Side-chain swaps in a minibinder against MsrB

The target was peptide methionine sulfoxide reductase MsrB.

Target sequence: MGNSENGGAGAARHPGYDLAPPGDAQRAALVDALSEEERRVLLHHGTEAPFCGVFLDNKHEGTYCCRLCGLPLFRSSAKFDSGTGWPSFFAPFDPAHVRRLHDRSHGMERTEIVCARCGSHLGHVFPDGPPPTFERHCLNSVSLSFVDRGAPWPDPLRRGGAEAASAD

Starting binder sequence: SADDDDDAGDLDAIVARLKEFLRDVREAPIDDEEEAEAYMDGLEELVRLLRKAVANEDADYELAKVAEDLVYMIRTELRKKLAEAAAQ

In silico complex, binder last:
């Protein structure tokens, strides 16, 4: 599996999702549709208020996708109650769909996670989560959209393929 | 006097205390349930102060998240140490 850019000779194949970033004009249009709070979190590394996020207590079966570009990021089956005030997952939908970055802010080392396709800020991952992975991916609800099981995937980048299929 | 104005309502101070608490828990020889419970009680007082500070309209939610992540780390560490002590 290569890097996040799916820009090879057109014969290159990705197992289900085109991870190439949106082009500048397409990205600008998607950003224009975001609320100010969504821009603050996704684009400017803001953090939503604790215990207020729409997905904190969501128990529906489905998939959490990137709010900006629609890439599937986390399954409901990986969600757990951490008690922190932010939604938490023990595994991503696909490890290739999130990218990990070092974060040394606030006098501590943390691992930031971003959408591997569009770079939007999601939250952080810690090695203190539950089985089976012992990881805790701690996310902002505003960075996510939710797709019920069986519903069509969002395809805001108009890429077709797996993104034209129905969510599991 | 013992009046420390920055302890109860300042998120930066609470984060600093939580970092120190985590270091103390990691270094402590916590060998039984009574010792672990004493640390848990101390942590719960800090959590109470944290939740009060975050209730302010202008709270820094990034610091609040840092603090809540530290609380989760501390609880995980304490549970590990208690489990190790019980398994000896």
């Amino acid at each position: 599996m290569g890097n996040s850019e799916n820009g090879g000779a057109g014969a290159a194949r990705h197992p289900g999702y085109d991870l190439a970033p949106p082009g500048d004009a397409q990205r600008a249009a998607l950003v224009d549709a975001l609320s100010e709070e969504e821009r603050r979190v996704l684009l400017h590394h803001g953090t939503e208020a604790p215990f207020c996020g729409v997905f904190l207590d969501n128990k529906h079966e489905g998939t959490y996708c990137c709010r900006l570009c629609g890439l599937p990021l986390f399954r409901s089956s990986a969600k757990f109650d951490s008690g922190t005030g932010w939604p938490s997952f023990f595994a991503p939908f696909d490890p290739a769909h999130v990218r990990r970055l070092h974060d040394r802010s606030h006098g501590m080392e943390r691992t930031e996670i971003v959408c591997a396709r569009c770079g939007s800020h999601l939250g952080h991952v810690f090695p203190d989560g539950p089985p089976p992975t012992f990881e805790r991916h701690c996310l902002n609800s505003v960075s996510l959209s939710f797709v019920d099981r069986g519903a069509p995937w969002p395809d805001p980048l108009r890429r077709g393929g797996a993104e034209a299929a129905s969510a599991d | 006097s013992a009046d420390d104005d920055d302890d109860a309502g300042d998120l930066d101070a609470i984060v600093a205390r939580l970092k120190e608490f985590l270091r103390d828990v990691r270094e402590a020889p916590i060998d039984d349930e009574e010792e672990a419970e004493a640390y848990m009680d101390g942590l719960e007082e800090l959590v109470r102060l944290l939740r009060k500070a975050v209730a302010n309209e202008d709270a820094d939610y990034e610091l609040a998240k840092v603090a809540e992540d530290l609380v989760y780390m501390i609880r995980t560490e304490l549970r590990k140490k208690l489990a190790e002590a019980a398994a000896q």

All structures and binding effects described here were predicted by computation, and none was measured.

Round 1. Against the target, the binder swaps Y61N, K65Y and Y72N made for a far worse predicted binder than the parent sequence, here the starting design. On helix 3, Y61 had lain along target loop residues T47 to P50, K65 had hydrogen-bonded to target H124, and Y72 had covered target S82, T84, D128 and R136. The variant could not be placed reliably, so its contacts were unknown, but trading large rings for small amides plausibly removed much of the packing.

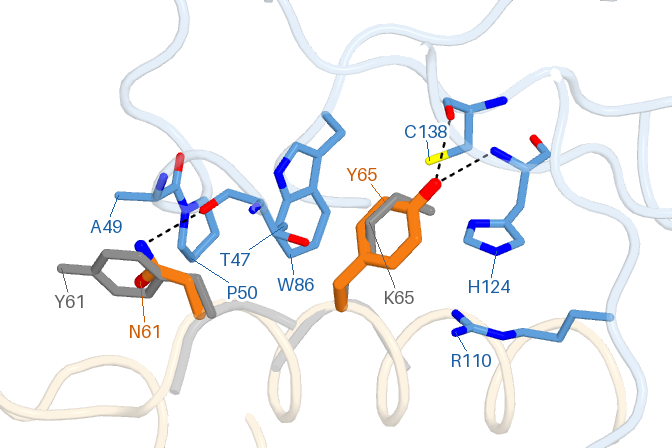
K65Y and Y61N near target T47, P50, W86 and H124, with old side chains in gray, new ones in orange and target residues in blue. The close-ups each come from a single predicted structure, whose polar contacts are dashed; the discussion ignores those that don't recur across predictions.

Round 2. E62Y, K65R and E68D gave far weaker predicted binding than the parent sequence. Y62 replaced a salt bridge to target R110 with hydrogen bonds to target S105 and R110, and let go of target T47. R65 lost the hydrogen bond to target H124, while D68 kept its packing and bonded to the backbone of target G85. The new contacts apparently did not repay the losses, and the swaps were dropped.

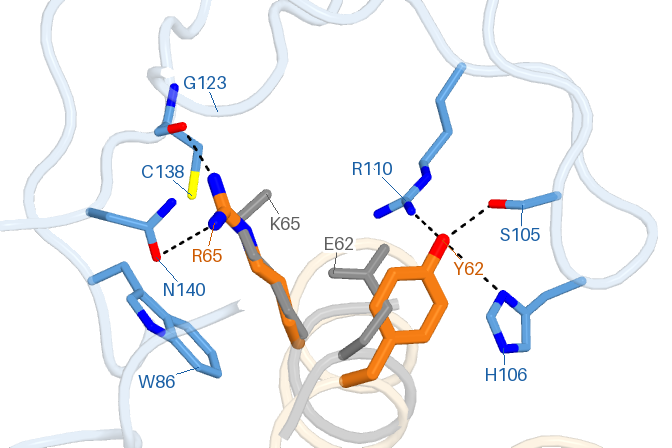
K65R and E62Y beside target W86, S105, H106, R110 and C138.

Round 3. Once K19E, E62L and D69E were made, the modelled interaction was severely undermined. K19, on helix 1, had hydrogen-bonded to the backbone of target H106, while E62 and D69 had formed salt bridges with target R110 and R136, respectively. No dependable binding geometry emerged, so the charge reversal, the lost acid and the lengthened acid all remained possible causes.

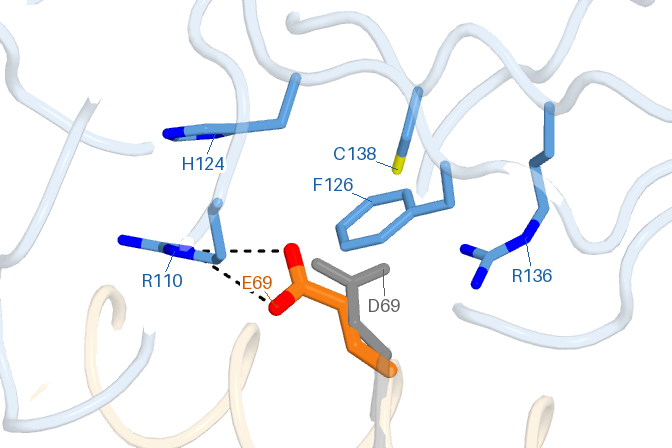
D69E among target R110, H124, F126, R136 and C138.

Round 4. Judged against the parent sequence, D32T, K65Y and E68F conferred about the same predicted binding. Binder loop position 32 had no lasting target contact before or after. Y65 packed against target T47, W86, H124 and C138 and hydrogen-bonded to the backbones of the last two, while F68 added target F51 to its neighbours. The extra contacts brought no net gain and the parent sequence was retained, but tyrosine could evidently fit at position 65.

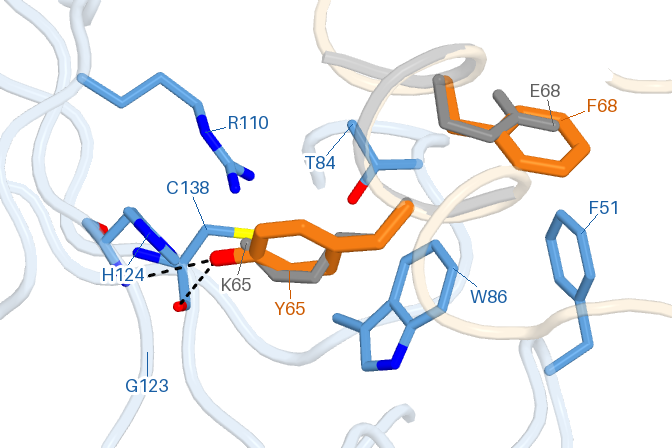
K65Y and E68F with target F51, T84, W86, H124 and C138.

Round 5. Following E62D, M73R and K80W, the complex was predicted to be more stable. The shorter D62 kept the hydrogen bond to target T47 and the salt bridge to target R110, and added a hydrogen bond to target H106. Position 73 moved from target F126 to target D128, whose negative charge should suit arginine. W80 only grazed target P127, where lysine had made no steady contact. No swap could be credited alone, and all three entered the new parent sequence.

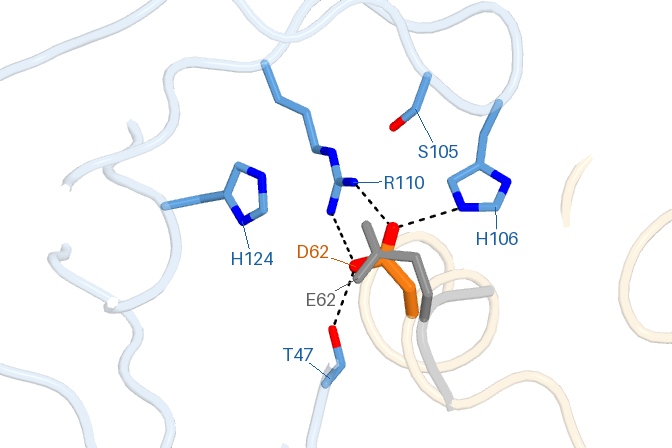
E62D near target T47, H106 and R110.

Round 6. K19F, L70V and Y72L made for a much poorer predicted binder. F19 still rested against target M108, but the shorter V70 no longer reached that methionine. L72 held on to target T84 and R136 while losing target F80, S82 and D128. Reduced coverage at positions 70 and 72 was a likely cause, since smaller branched side chains span less surface.

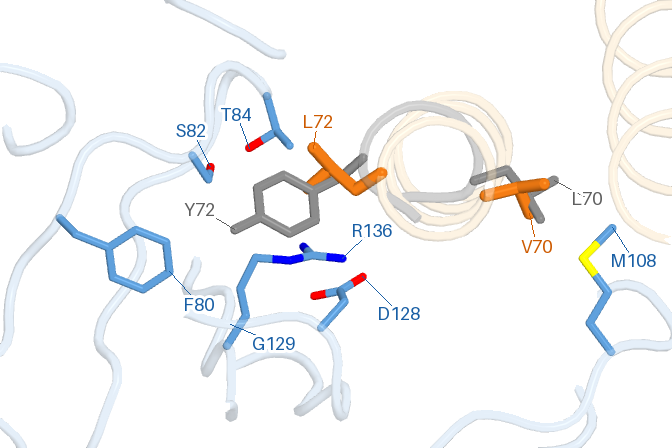
Y72L and L70V with target F80, S82, T84, M108, D128 and R136.

Round 7. Compared with the parent sequence, R51K, Y61Q and Y72H were computed to bind far more weakly. R51, on helix 2, had leaned on target F51 and hydrogen-bonded to the backbone of target G83, and both tyrosines had packed broadly against target loops. The variant's placement was too uncertain to assign contacts. As in round 1, replacing both tyrosines with smaller polar residues may have cost too much buried surface.

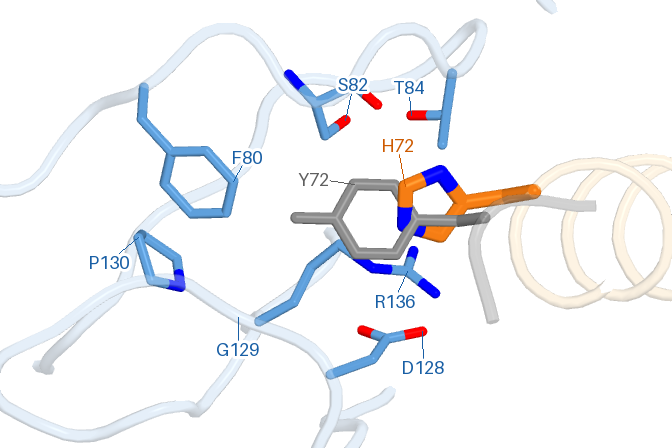
Y72H beside target F80, S82, T84, D128 and R136.

Round 8. With L63N, V66N and T76R in place, the predicted interaction was greatly weakened. L63 and V66 had both packed against target H106. N63 merely brushed it, and N66 left it, although it hydrogen-bonded to target R110. R76 gained a bond to the backbone of target D128. The result suggested that nonpolar cover over target H106 was worth more than these added hydrogen bonds.

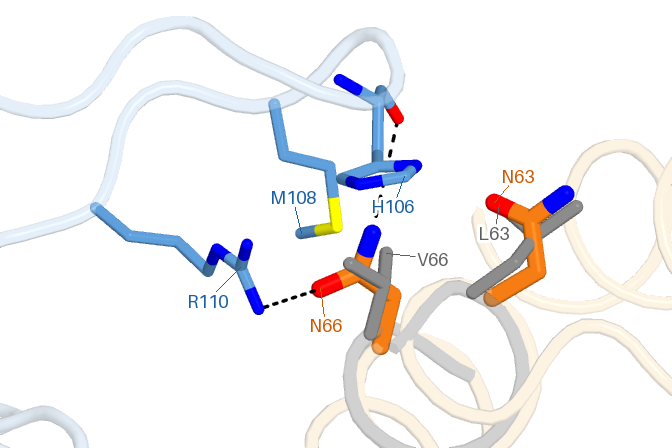
V66N and L63N next to target H106, M108 and R110.

Round 9. Relative to the parent sequence, D62E, D69N and R73Q conferred sharply diminished binding in the model. E62 kept its salt bridge but lost the hydrogen bond to target H106. N69 exchanged the salt bridge with target R136 for a hydrogen bond, and neutral Q73 hydrogen-bonded to target D128. Elsewhere, binder K19 slipped off target M108. Undoing part of round 5 may have mattered, though the swaps were not separated.

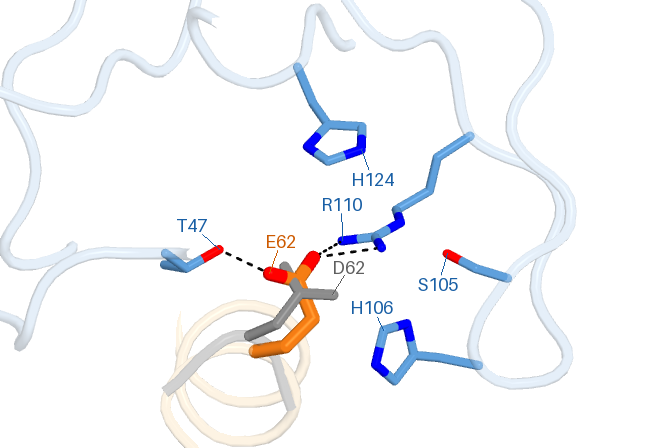
D62E with target T47, H106 and R110.

Round 10. After R51F, K65E and E68A, the modelled complex was less stable. The binder's new phenylalanine still met target F51 but could not keep arginine's bond to target G83. E65 turned a like-charge approach to target R110 into a salt bridge, yet lost target H124 and C138, and A68 fell short of target W86. Better charge pairing seemed insufficient to offset those losses.

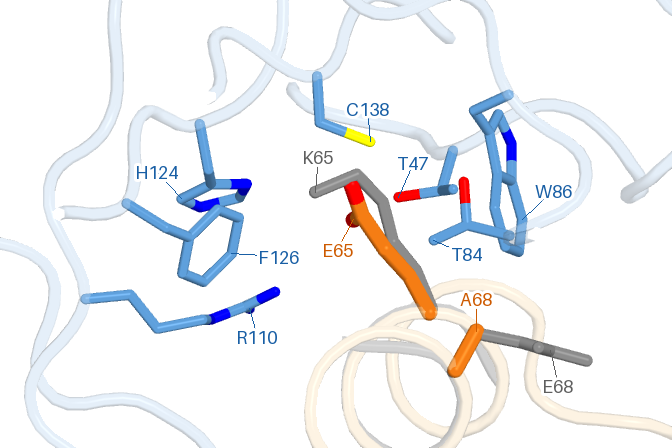
K65E and E68A among target T84, W86, R110, H124 and C138.

Round 11. Against the target, K65Y, D69N and Y72F made for a better predicted binder. Y65 removed the positive charge near target R110 and again hydrogen-bonded to the backbones of target H124 and C138. N69 hydrogen-bonded to target R136, and F72 kept all of tyrosine's packing partners, suggesting that the hydroxyl was dispensable. Binder D62 lost its salt bridge, and binder R51 its bond to target G83. Y65 offered the clearest chemical rationale, but both it and N69 had appeared in rejected variants, so the gain belonged to the combination. This became the parent sequence.

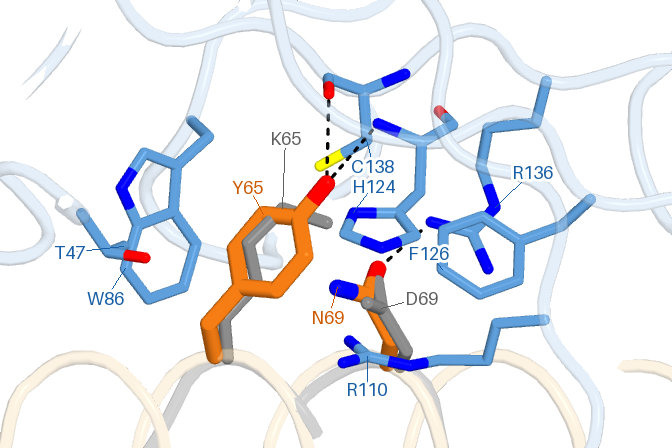
K65Y and D69N near target W86, R110, H124, R136 and C138.

Round 12. K19E, R51L and F72L left predicted binding far weaker than in the parent sequence. E19 lost the backbone bond to target H106 and scarcely reached target M108, while L51 came away from target F51. L72 gave up target F80 and D128, as it had in round 6, again suggesting that leucine was a poor substitute for a flat ring there.

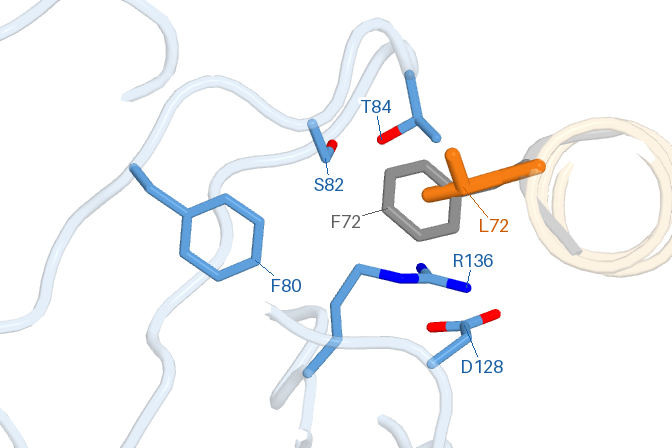
F72L with target F80, S82, T84, D128 and R136.

Round 13. Once K19Q, R51H and N69Y were introduced, the computed interaction was badly undermined. In the parent sequence, K19 had engaged target H106 and M108, R51 had met target F51, and N69 had sat against target F126 and R136. A bulky tyrosine may have crowded that last site, but without a trustworthy model of the complex this remained a guess.

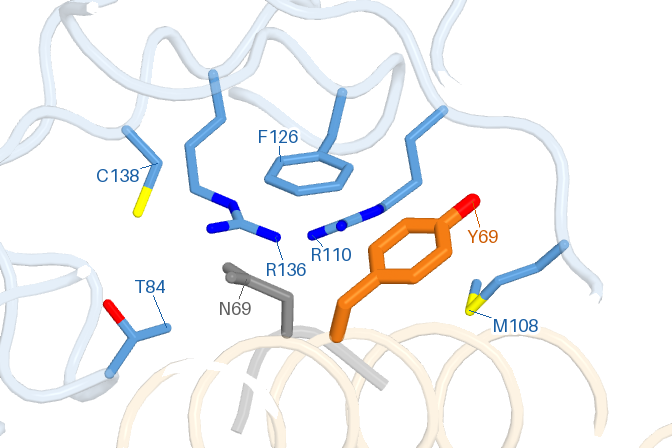
N69Y beside target M108, R110, F126 and R136.

Round 14. Judged against the parent sequence, L70F, F72M and T76S conferred greatly reduced predicted binding. F70 still touched target M108, but binder K19 no longer did. Flexible M72 lost target F80 and D128, just as leucine had, while S76 remained at the fringe of target D128. Losing the ring at position 72 was again a plausible contributor.

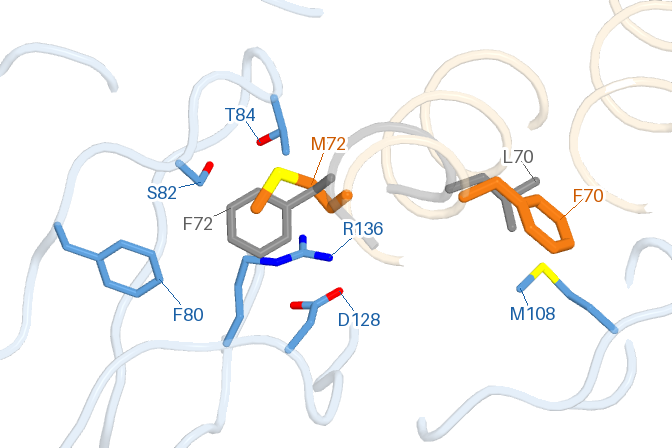
F72M and L70F near target F80, T84, M108, D128 and R136.

Round 15. Following Y61N, N69S and R73M, the complex was expected to be less stable. N61 hydrogen-bonded to the backbone of target T47 but no longer reached target P50, and proline is a good packing partner for aromatic rings. S69 lost the hydrogen bond to target R136, and M73 returned from target D128 to target F126. Any of these losses could have outweighed the contacts gained elsewhere.

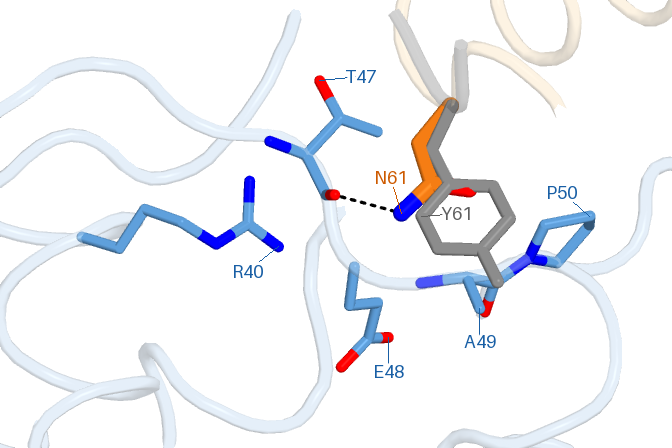
Y61N alongside target T47, E48, A49 and P50.

Round 16. D62I, L63F and Y65W made for a worse binder in the prediction. I62 and F63 both lay against target H106, but isoleucine could not supply aspartate's hydrogen bonds. W65 spread onto target G123, L139 and N140 and bonded to target H124, yet lacked tyrosine's bonds to the target backbone. A wider footprint apparently did not replace well-placed polar groups.

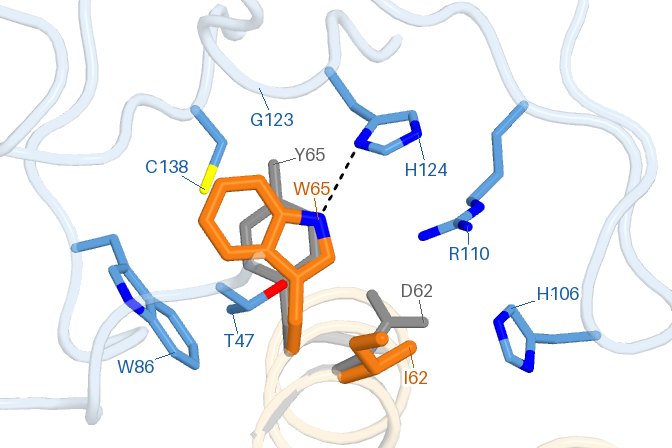
Y65W and D62I among target T47, W86, H106, H124 and C138.

Round 17. Next to the parent sequence, K19L, Y61D and R73E gave weaker predicted binding. L19 stayed on target M108 but lost the bond to target H106. D61 retained only target E48 and A49, and binder V54 also came off target P50. E73 put a negative charge close to target D128, so repulsion probably added to the lost packing.

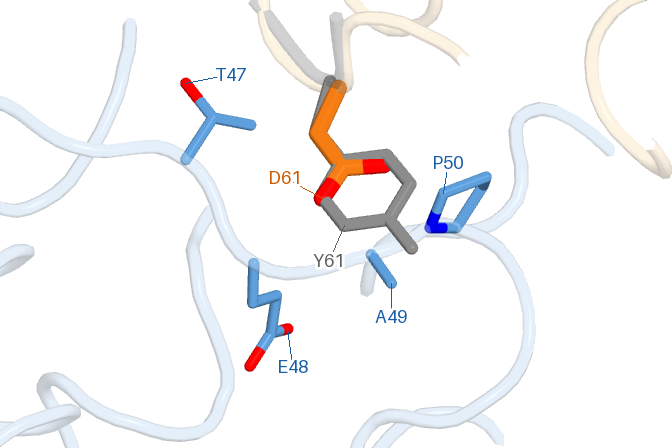
Y61D with target T47, E48, A49 and P50.

The best design was the one from round 11, carrying E62D, K65Y, D69N, Y72F, M73R and K80W. It was predicted to bind far better than the start, with a confidently modelled interface.

Final binder sequence: SADDDDDAGDLDAIVARLKEFLRDVREAPIDDEEEAEAYMDGLEELVRLLRKAVANEDADYDLAYVAENLVFRIRTELRWKLAEAAAQ

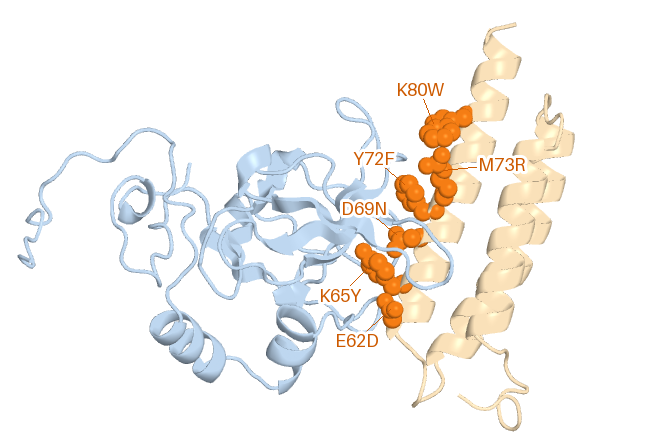
The final complex, with the target in pale blue, the binder in pale orange and side chains that differ from the start as orange spheres.

The predictions favored an interface carried by binder helix 3, with aromatic residues at positions 61, 65 and 72. Tyrosine at 61 covered the target loop from T47 to P50, tyrosine at 65 lay against target W86 and bonded to the backbones of target H124 and C138, and phenylalanine or tyrosine at 72 spanned target F80 and D128. Around these, the favored combination had a short acid at 62 for target T47 and H106, a compact hydrogen-bonding residue at 69 for target R136, and arginine at 73 beside target D128. Nonpolar L63, V66 and L70 covered target H106 and M108, supported by K19 from helix 1, while R51 and V54 on helix 2 met target F51 and P50.

The predictions disfavored variants that shrank the rings at 61 or 72, made 63 and 66 polar, removed the acid at 62, placed an acid at 73, or replaced K19 or R51. Because every round combined swaps, these preferences were inferred from groups of changes, and an added hydrogen bond or salt bridge was no guarantee of stronger predicted binding.